A patch of leucines around a tyrosine offers a binder plenty of nonpolar surface to bury, but few directional interactions to fix its position. That is the problem posed by this site on the putative transposase YhgA-like domain-containing protein from Enterobacteriaceae, approached here with a 94-residue minibinder. All the structures and binding effects described are computed predictions, not measurements.

The target sequence is: MTHRSMAALTLLQKHIHQRDIATLTDQLVTLLMADTLSSPLVMTLIQYLIQAGESADSEAFVRELAQRVPQHGDALMTIAQQLEQKGIEKGIEKGIQLGEQRGIEKGRYEGGREATLKIARTMLQNGIDSSTVMKMTGLTEDDLAQIRH

The starting binder is: SARDFSNPEGLDPKQRRGAAALRKAISLSRIVLDTLAEREPDPAKLERFGRNFIRDLGRALRDETRAAGFSESDVDSLVSQLVRAMRARLRALQ

Predicted starting complex, target first:
Amino acid sequence: MTHRSMAALTLLQKHIHQRDIATLTDQLVTLLMADTLSSPLVMTLIQYLIQAGESADSEAFVRELAQRVPQHGDALMTIAQQLEQKGIEKGIEKGIQLGEQRGIEKGRYEGGREATLKIARTMLQNGIDSSTVMKMTGLTEDDLAQIRH
Amino acid sequence: SARDFSNPEGLDPKQRRGAAALRKAISLSRIVLDTLAEREPDPAKLERFGRNFIRDLGRALRDETRAAGFSESDVDSLVSQLVRAMRARLRALQ
């Protein structure tokens, strides 16, 4: 399969998925508008429908239903708000994980630099010339000046 | 063919509206099952999710049918019929 064929297949799959969602939304609006269903029944049906889905698409879908089916607007907006809150909580959790990972990486880099400076100091103490020390450790002349103290 | 709860001749206006709403809830429930089957490739997860949905649907439909003024005996009969139909649909989708 060529690169053009793979790109075309990907675009077709995306287009089919988008068309199916729009058709589903129209069917749901028609059903929800035609007769008065109780809000608990509507919430049960919609909550199960979106459990197989993911995050942002599900929230947008439910917000559209709430706009187009105002008699269940409060109940549908409650679901949308729960999905939004879950997304915010996941975003906060991911942000904490990324901050912790960056802090660990920064500490590892700084520890590695300290070990490299110690090795360079030992090499200089044993009479190895500065040019050779820089070549072997990757340190700059400014770095070695810092050590001599 | 017509089902018992779709026959308006023995129903008061409240029951008639409730039966119409239940028929539409069934159509929506069928859409939910079909969507789950399309989106969930793991047959074990589809079976578990579908069974949980049908159980919760049955509970909600019982409350809805009762609120429409049907007797407890009619509620049991109508909801059992609907749950059985949905279970058959779930089996057919696998």

The binder lays its first two helices across the site. The first runs past target Leu31, Leu49 and Ala52, while the second covers target Leu41, Leu45 and Tyr48. Each design is made from, and compared with, the best so far, which we will call the reference.

For A21G, L36Q and F53S together, the predicted outcome is a loss of affinity. In the reference, binder Phe53 lies against target Leu45 and Tyr48, binder Leu36 meets target Ala52, and binder Ala21 only grazes a loop. The mutant cannot be placed reliably, so its contacts are unknown. Losing the aromatic ring is a plausible cost, though the three mutations cannot be separated.

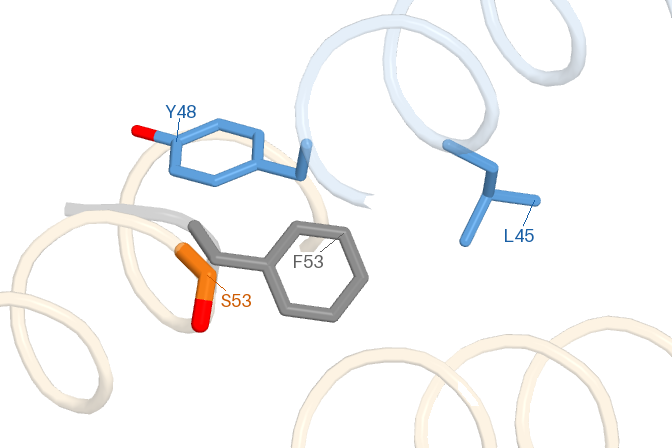
F53S beside target Leu45 and Tyr48, with the old side chain in gray, the new one in orange and target residues in blue. Dashes in these pictures mark polar contacts in a single prediction; only those that persist from model to model count as bonds in the text.

It would seem that V32S, R39P and L61Y leave predicted affinity far lower. Binder Val32 normally sits on target Tyr48 and Leu49, binder Arg39 on target Gly53, and binder Leu61 on target Leu41. No dependable complex emerges. A hydroxyl among nonpolar groups, a proline in a helix and a bulky ring in place of leucine could each be responsible.

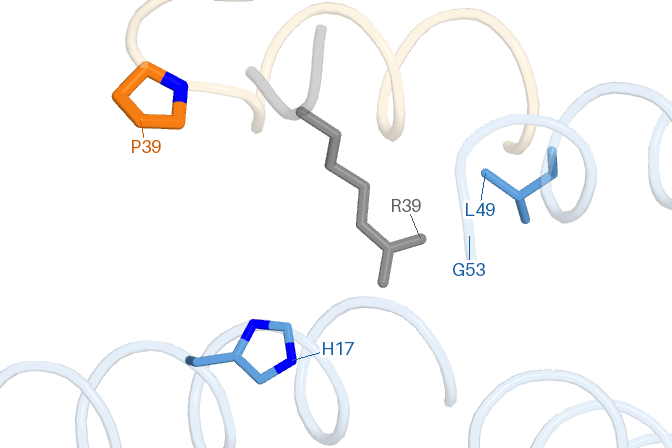
R39P, overlaid on the reference pose, with target His17, Leu49 and Gly53.

D56G alone seems to diminish predicted affinity sharply. Binder Asp56, in the second helix, rests against target Tyr48 and hydrogen bonds to it, and with glycine the binding mode becomes uncertain. Glycine removes the whole side chain and also makes the backbone more flexible, so we cannot blame the hydrogen bond alone.

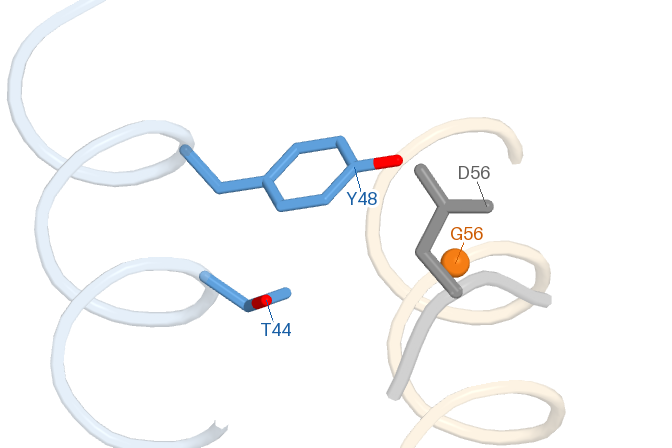
D56G with target Thr44 and Tyr48.

L36R tightens the binder's modelled hold on the target. Leucine at this point in the first helix simply touches target Ala52. Arginine keeps that contact, hydrogen bonds to the backbone of target Gln51 and forms a salt bridge with target Glu54. A long aliphatic stem with a positive tip apparently suits this spot, where nonpolar surface gives way to an acidic loop. This design becomes the reference.

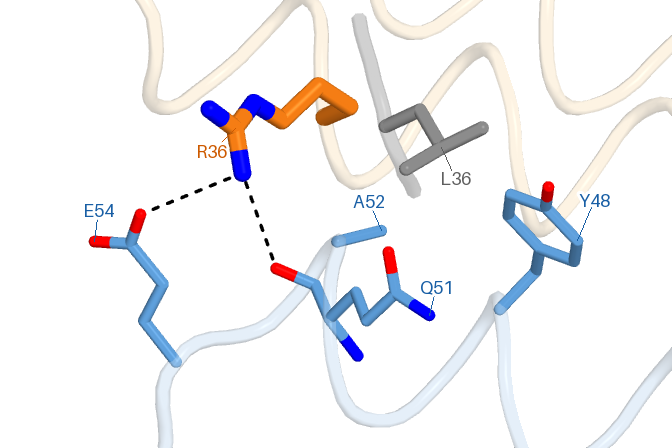
L36R with target Tyr48, Gln51, Ala52 and Glu54.

According to the structural model, combining L28K, R36M and L61V greatly decreases binding. Binder Leu28 ordinarily nestles among the target's Leu28, Leu31 and Leu45, an unpromising place for a lysine charge. The binder also gives up the polar tip of Arg36 and shortens Leu61, which faces target Leu41. Without a trustworthy pose, all three remain suspects.

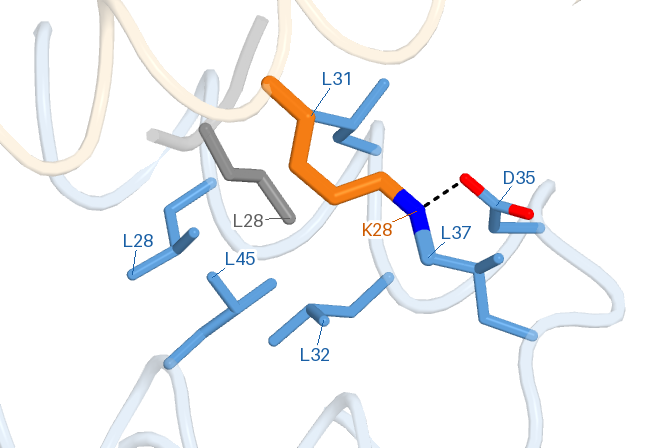
L28K among target Leu28, Leu31, Leu32, Leu37 and Leu45.

With F53I, the prediction is a loss of affinity. Binder Phe53 spans target Leu45 and Tyr48, whereas isoleucine reaches only the tyrosine. Binder Leu57 picks up target Leu41 and Leu45, but binder Arg36 loses its hydrogen bond to the target backbone. Since isoleucine is just as much a hydrophobic residue, the ring's reach and shape are probably what count.

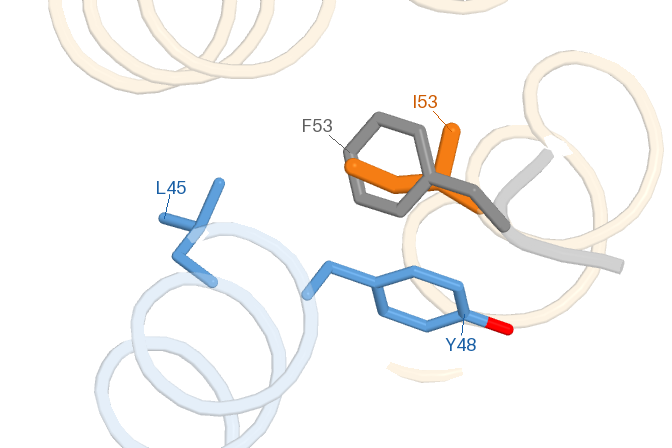
F53I with target Leu45 and Tyr48.

I31V, R39N and E64W would seem to leave predicted affinity about where it was. Binder Val31 still meets target Leu24, and binder Asn39 bonds to the backbone of target Ala52, where arginine used Gly53. Binder Trp64 stays against target Ser38 and Leu41 but lacks the glutamate's hydrogen bonds. Fresh packing of binder Leu57 on target Thr44 and Leu45 may offset that. The reference is unchanged.

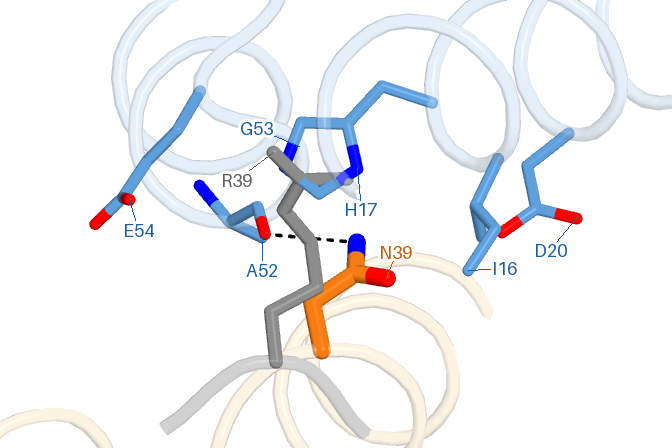
R39N with target His17, Asp20, Ala52, Gly53 and Glu54.

A21H, T35H and N52W appear to diminish computed affinity. Each larger side chain finds a partner on the target: His21 keeps Leu37 but leaves Thr36, His35 keeps Leu49 and trades Ala52 for Leu24, and Trp52 leans on Tyr48. Meanwhile binder Arg36 loses its contacts with target Gln51 and Ala52, which suggests that the added bulk disturbs how the helices sit.

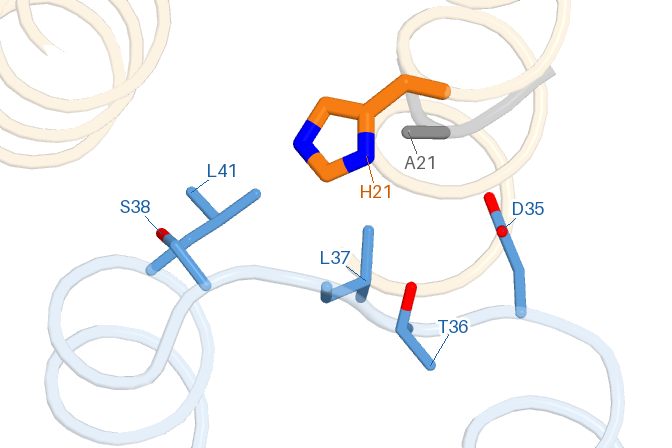
A21H with target Asp35, Thr36, Leu37, Ser38 and Leu41.

R36V, R39N and F49N leave the predicted hold much looser than in the reference. Binder Arg36, Arg39 and Phe49 together cover target Tyr48 and the stretch from Gln51 to Glu54. Their shorter replacements hardly reach that surface, and the salt bridge and both arginines' hydrogen bonds disappear. The likely cost is the release of this whole end of the interface.

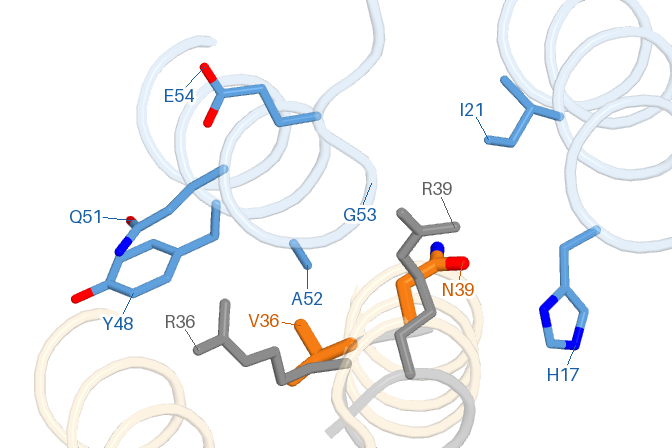
R39N and R36V with target Tyr48, Gln51, Ala52, Gly53 and Glu54.

In the model, I31W, R39T and A60Y decrease binding severely, and no convincing placement is found. Binder Ile31 already touches target Leu24, and binder Ala60 lies just off target Leu41 and Thr44, so large rings may not fit at these positions. Threonine may also fall short of target Gly53, the partner of binder Arg39.

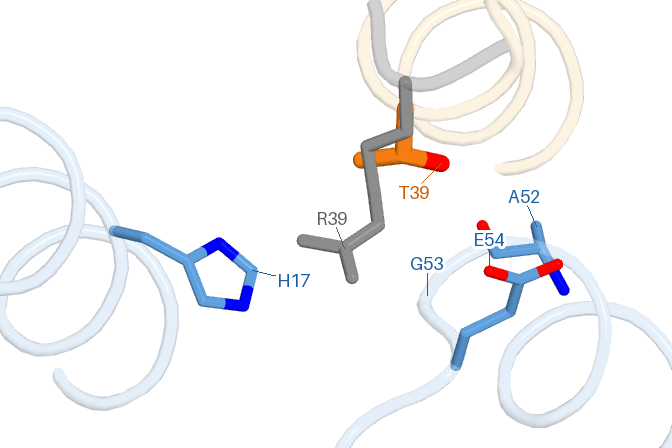
R39T, overlaid on the reference pose, with target His17, Ala52, Gly53 and Glu54.

For E64Q, the predicted outcome is essentially no change in affinity. The binder's new amide preserves the hydrogen bonds to target Ser38 and, being a donor as well as an acceptor, also engages the backbone of target Thr36. Packing on target Leu41 is lost, both here and at binder Ala25. These effects may cancel, and the reference stays as it is.

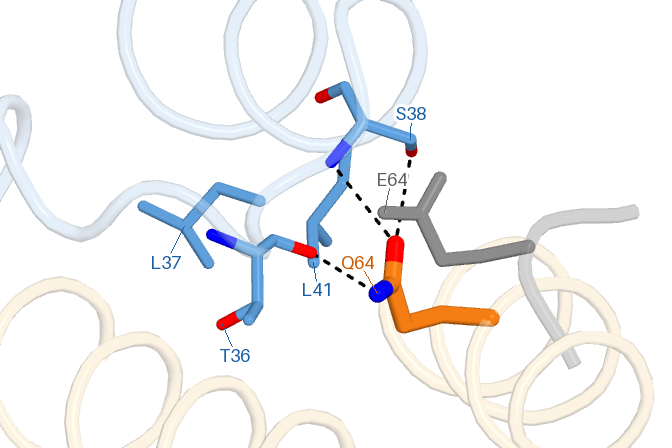
E64Q with target Thr36, Leu37, Ser38 and Leu41.

It would seem that G50A, N52G and E64Q together leave predicted affinity far higher. Binder Gln64 again bonds to target Thr36 and Ser38, and now also packs against target Leu37 and Ser38. Elsewhere, binder Lys24, Ile31 and Leu57 gain contacts with target Leu37, Gln27 and Leu41, respectively. Yet binder Ala50 has no steady partner, and binder Gly52 merely retains the backbone hydrogen bond to target Tyr48.

Since E64Q alone made little difference, one or both of its companions presumably matter, although their own contacts do not explain how. Alanine may steady the second helix, and removing the asparagine side chain may let that helix settle closer. All three mutations join L36R in the new reference.

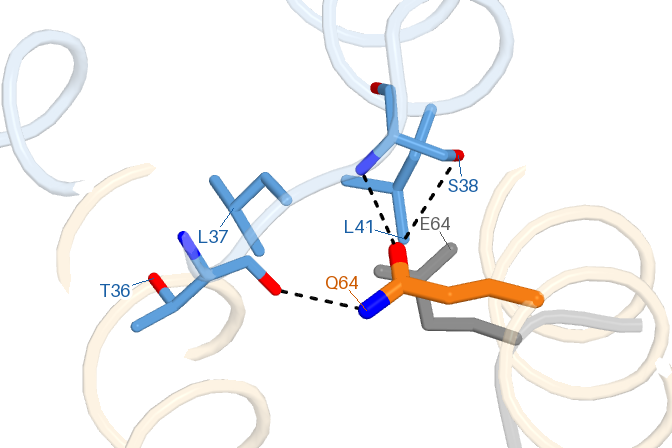
E64Q in the triple mutant, with target Thr36, Leu37, Ser38 and Leu41.

L28I, S29E and R36E seem to cut predicted affinity drastically, leaving the pose unresolved. Charge reversal at binder position 36 puts an acid near target Glu54, while binder Glu29 brings another close to the nonpolar target Leu45. Isoleucine might also fit less well than binder Leu28 between target Leu31 and Leu45. Any of these could contribute.

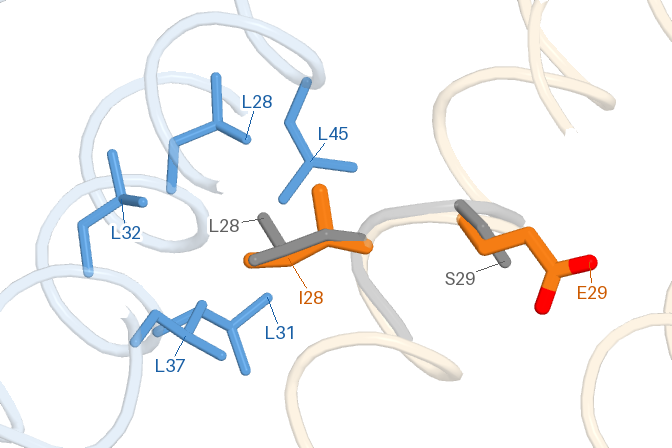
L28I and S29E, overlaid on the reference pose, with target Leu28, Leu31, Leu32, Leu37 and Leu45.

I31T, R39V and L57F loosen the modelled hold. Binder Phe57 covers the same target residues as the leucine, namely Leu41, Thr44 and Leu45. The visible losses are on the first helix, where Thr31 drops target Gln27 and only brushes Leu24, and Val39 no longer reaches target Gly53 and Glu54. That points toward the shortened side chains, without clearing the phenylalanine.

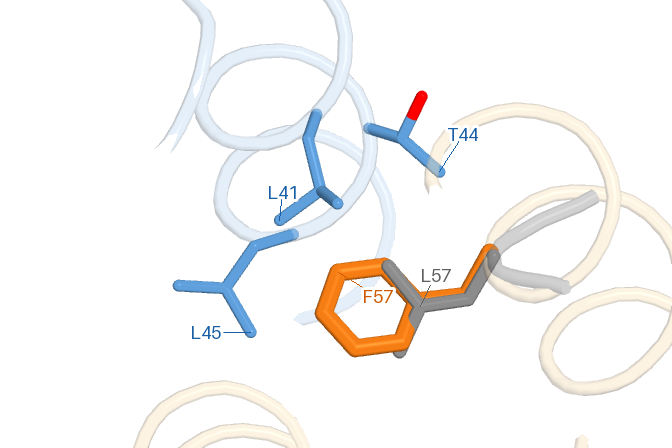
L57F with target Leu41, Thr44 and Leu45.

According to the structural model, T35M leaves binding largely unaffected. The binder's methionine keeps target Leu49 and Ala52 and extends to target Ile21 and Gly53. Contacts shift along the first helix, however: binder Ser27 and Ile31 find new partners but leave target Leu31 and Leu24, and binder Leu28 also loses target Leu31. Packing seems merely redistributed, and the mutation is not carried forward.

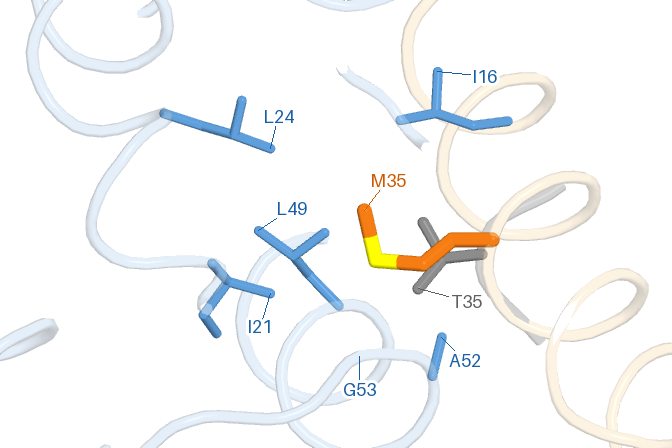
T35M, with the reference binder overlaid on the new pose, near target Ile21, Leu24, Leu49, Ala52 and Gly53.

For A20E, L28A and Q64E, the computed result is a loss of affinity. Binder Glu20 gains a contact with target Thr36, but binder Ala28 is too short to reach target Leu31. Binder Glu64 keeps a hydrogen bond to the target Ser38 side chain while losing the loop backbone and target Leu37. Thinner packing and a poorer match to the loop may both play a part.

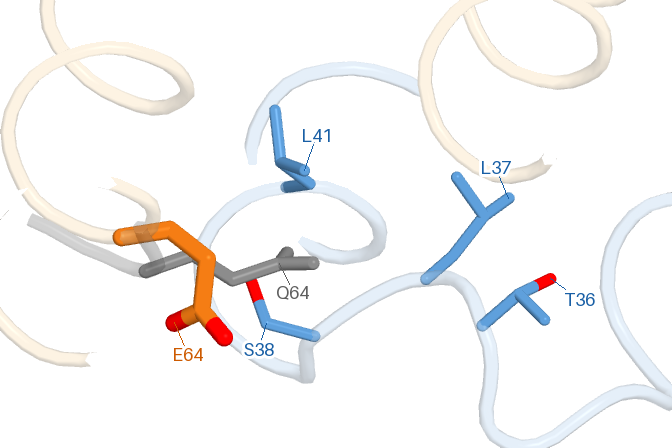
Q64E with target Thr36, Leu37, Ser38 and Leu41.

R36K, R51E and E72D would appear to leave expected affinity where it was. Binder Lys36 still lies on target Ala52 and, in place of the hydrogen bond to target Gln51, makes a salt bridge with target Glu54 that arginine lacks in the current reference. Either long cation seems to serve. Binder positions 51 and 72 make no lasting target contact before or after, and the reference stands.

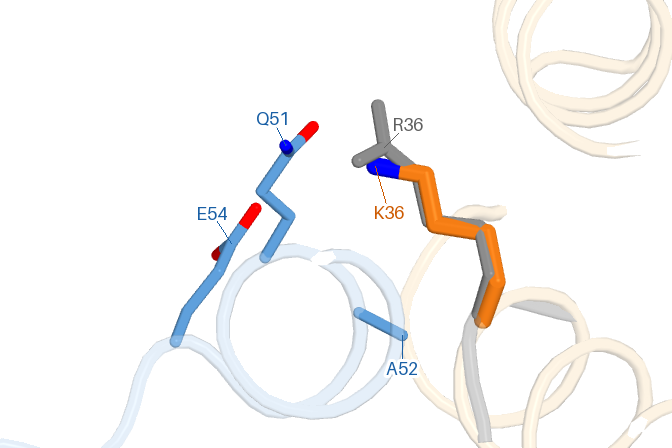
R36K with target Gln51, Ala52 and Glu54.

F49Y, D56T and A60L seem to leave predicted affinity intact. Binder Thr56 gives up the aspartate's hydrogen bond to target Tyr48, while binder Tyr49 bonds to that residue's backbone but leaves target Gln51 and Ala52. Binder Leu60 spreads over target Pro40, Leu41 and Thr44. The aspartate is thus replaceable in this setting, perhaps because the new contacts compensate. None of these mutations is kept.

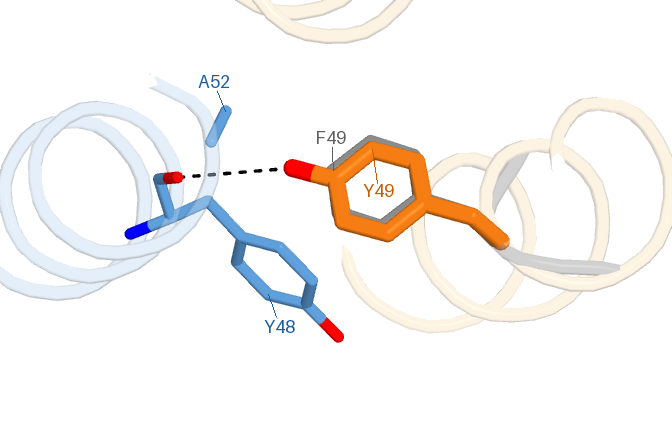
F49Y, with the reference binder overlaid on the new pose, beside target Tyr48 and Ala52.

The best design overall carries L36R, G50A, N52G and E64Q. Its interface is confidently modelled, and it is predicted to bind far better than the starting binder.

Its sequence is: SARDFSNPEGLDPKQRRGAAALRKAISLSRIVLDTRAEREPDPAKLERFARGFIRDLGRALRDQTRAAGFSESDVDSLVSQLVRAMRARLRALQ

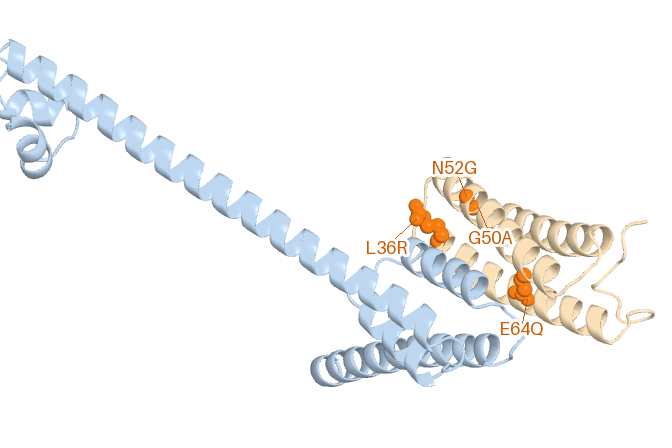
The whole final complex, with the target in pale blue, the binder in pale orange and the side chains that differ from the start as orange spheres.

What the predictions favor against this target is a well-fitted nonpolar center with polar contacts at both ends. In the center, binder Leu28, Ile31, Val32, Leu57 and Leu61 cover the target's leucines, while binder Phe49, Phe53 and Asp56 surround target Tyr48. Single mutations support an aromatic ring at binder position 53 and argue against glycine at 56; the case for the others rests on contacts and combined mutations. At one end, binder position 36 does best with a long, positive side chain near target Glu54. At the other, the favored arrangement is binder Gln64 against the target loop from Thr36 to Ser38, accompanied by binder Ala50 and Gly52.

The predictions discourage putting charged or small polar groups into the leucine patch, placing an acid at binder position 36, or shortening binder residues 36, 39 and 49 together. Extra bulk depends on position: the binder accommodates Met35, Leu60 or Trp64 with no predicted gain, whereas designs that add several rings to its binding face at once are predicted to bind less well.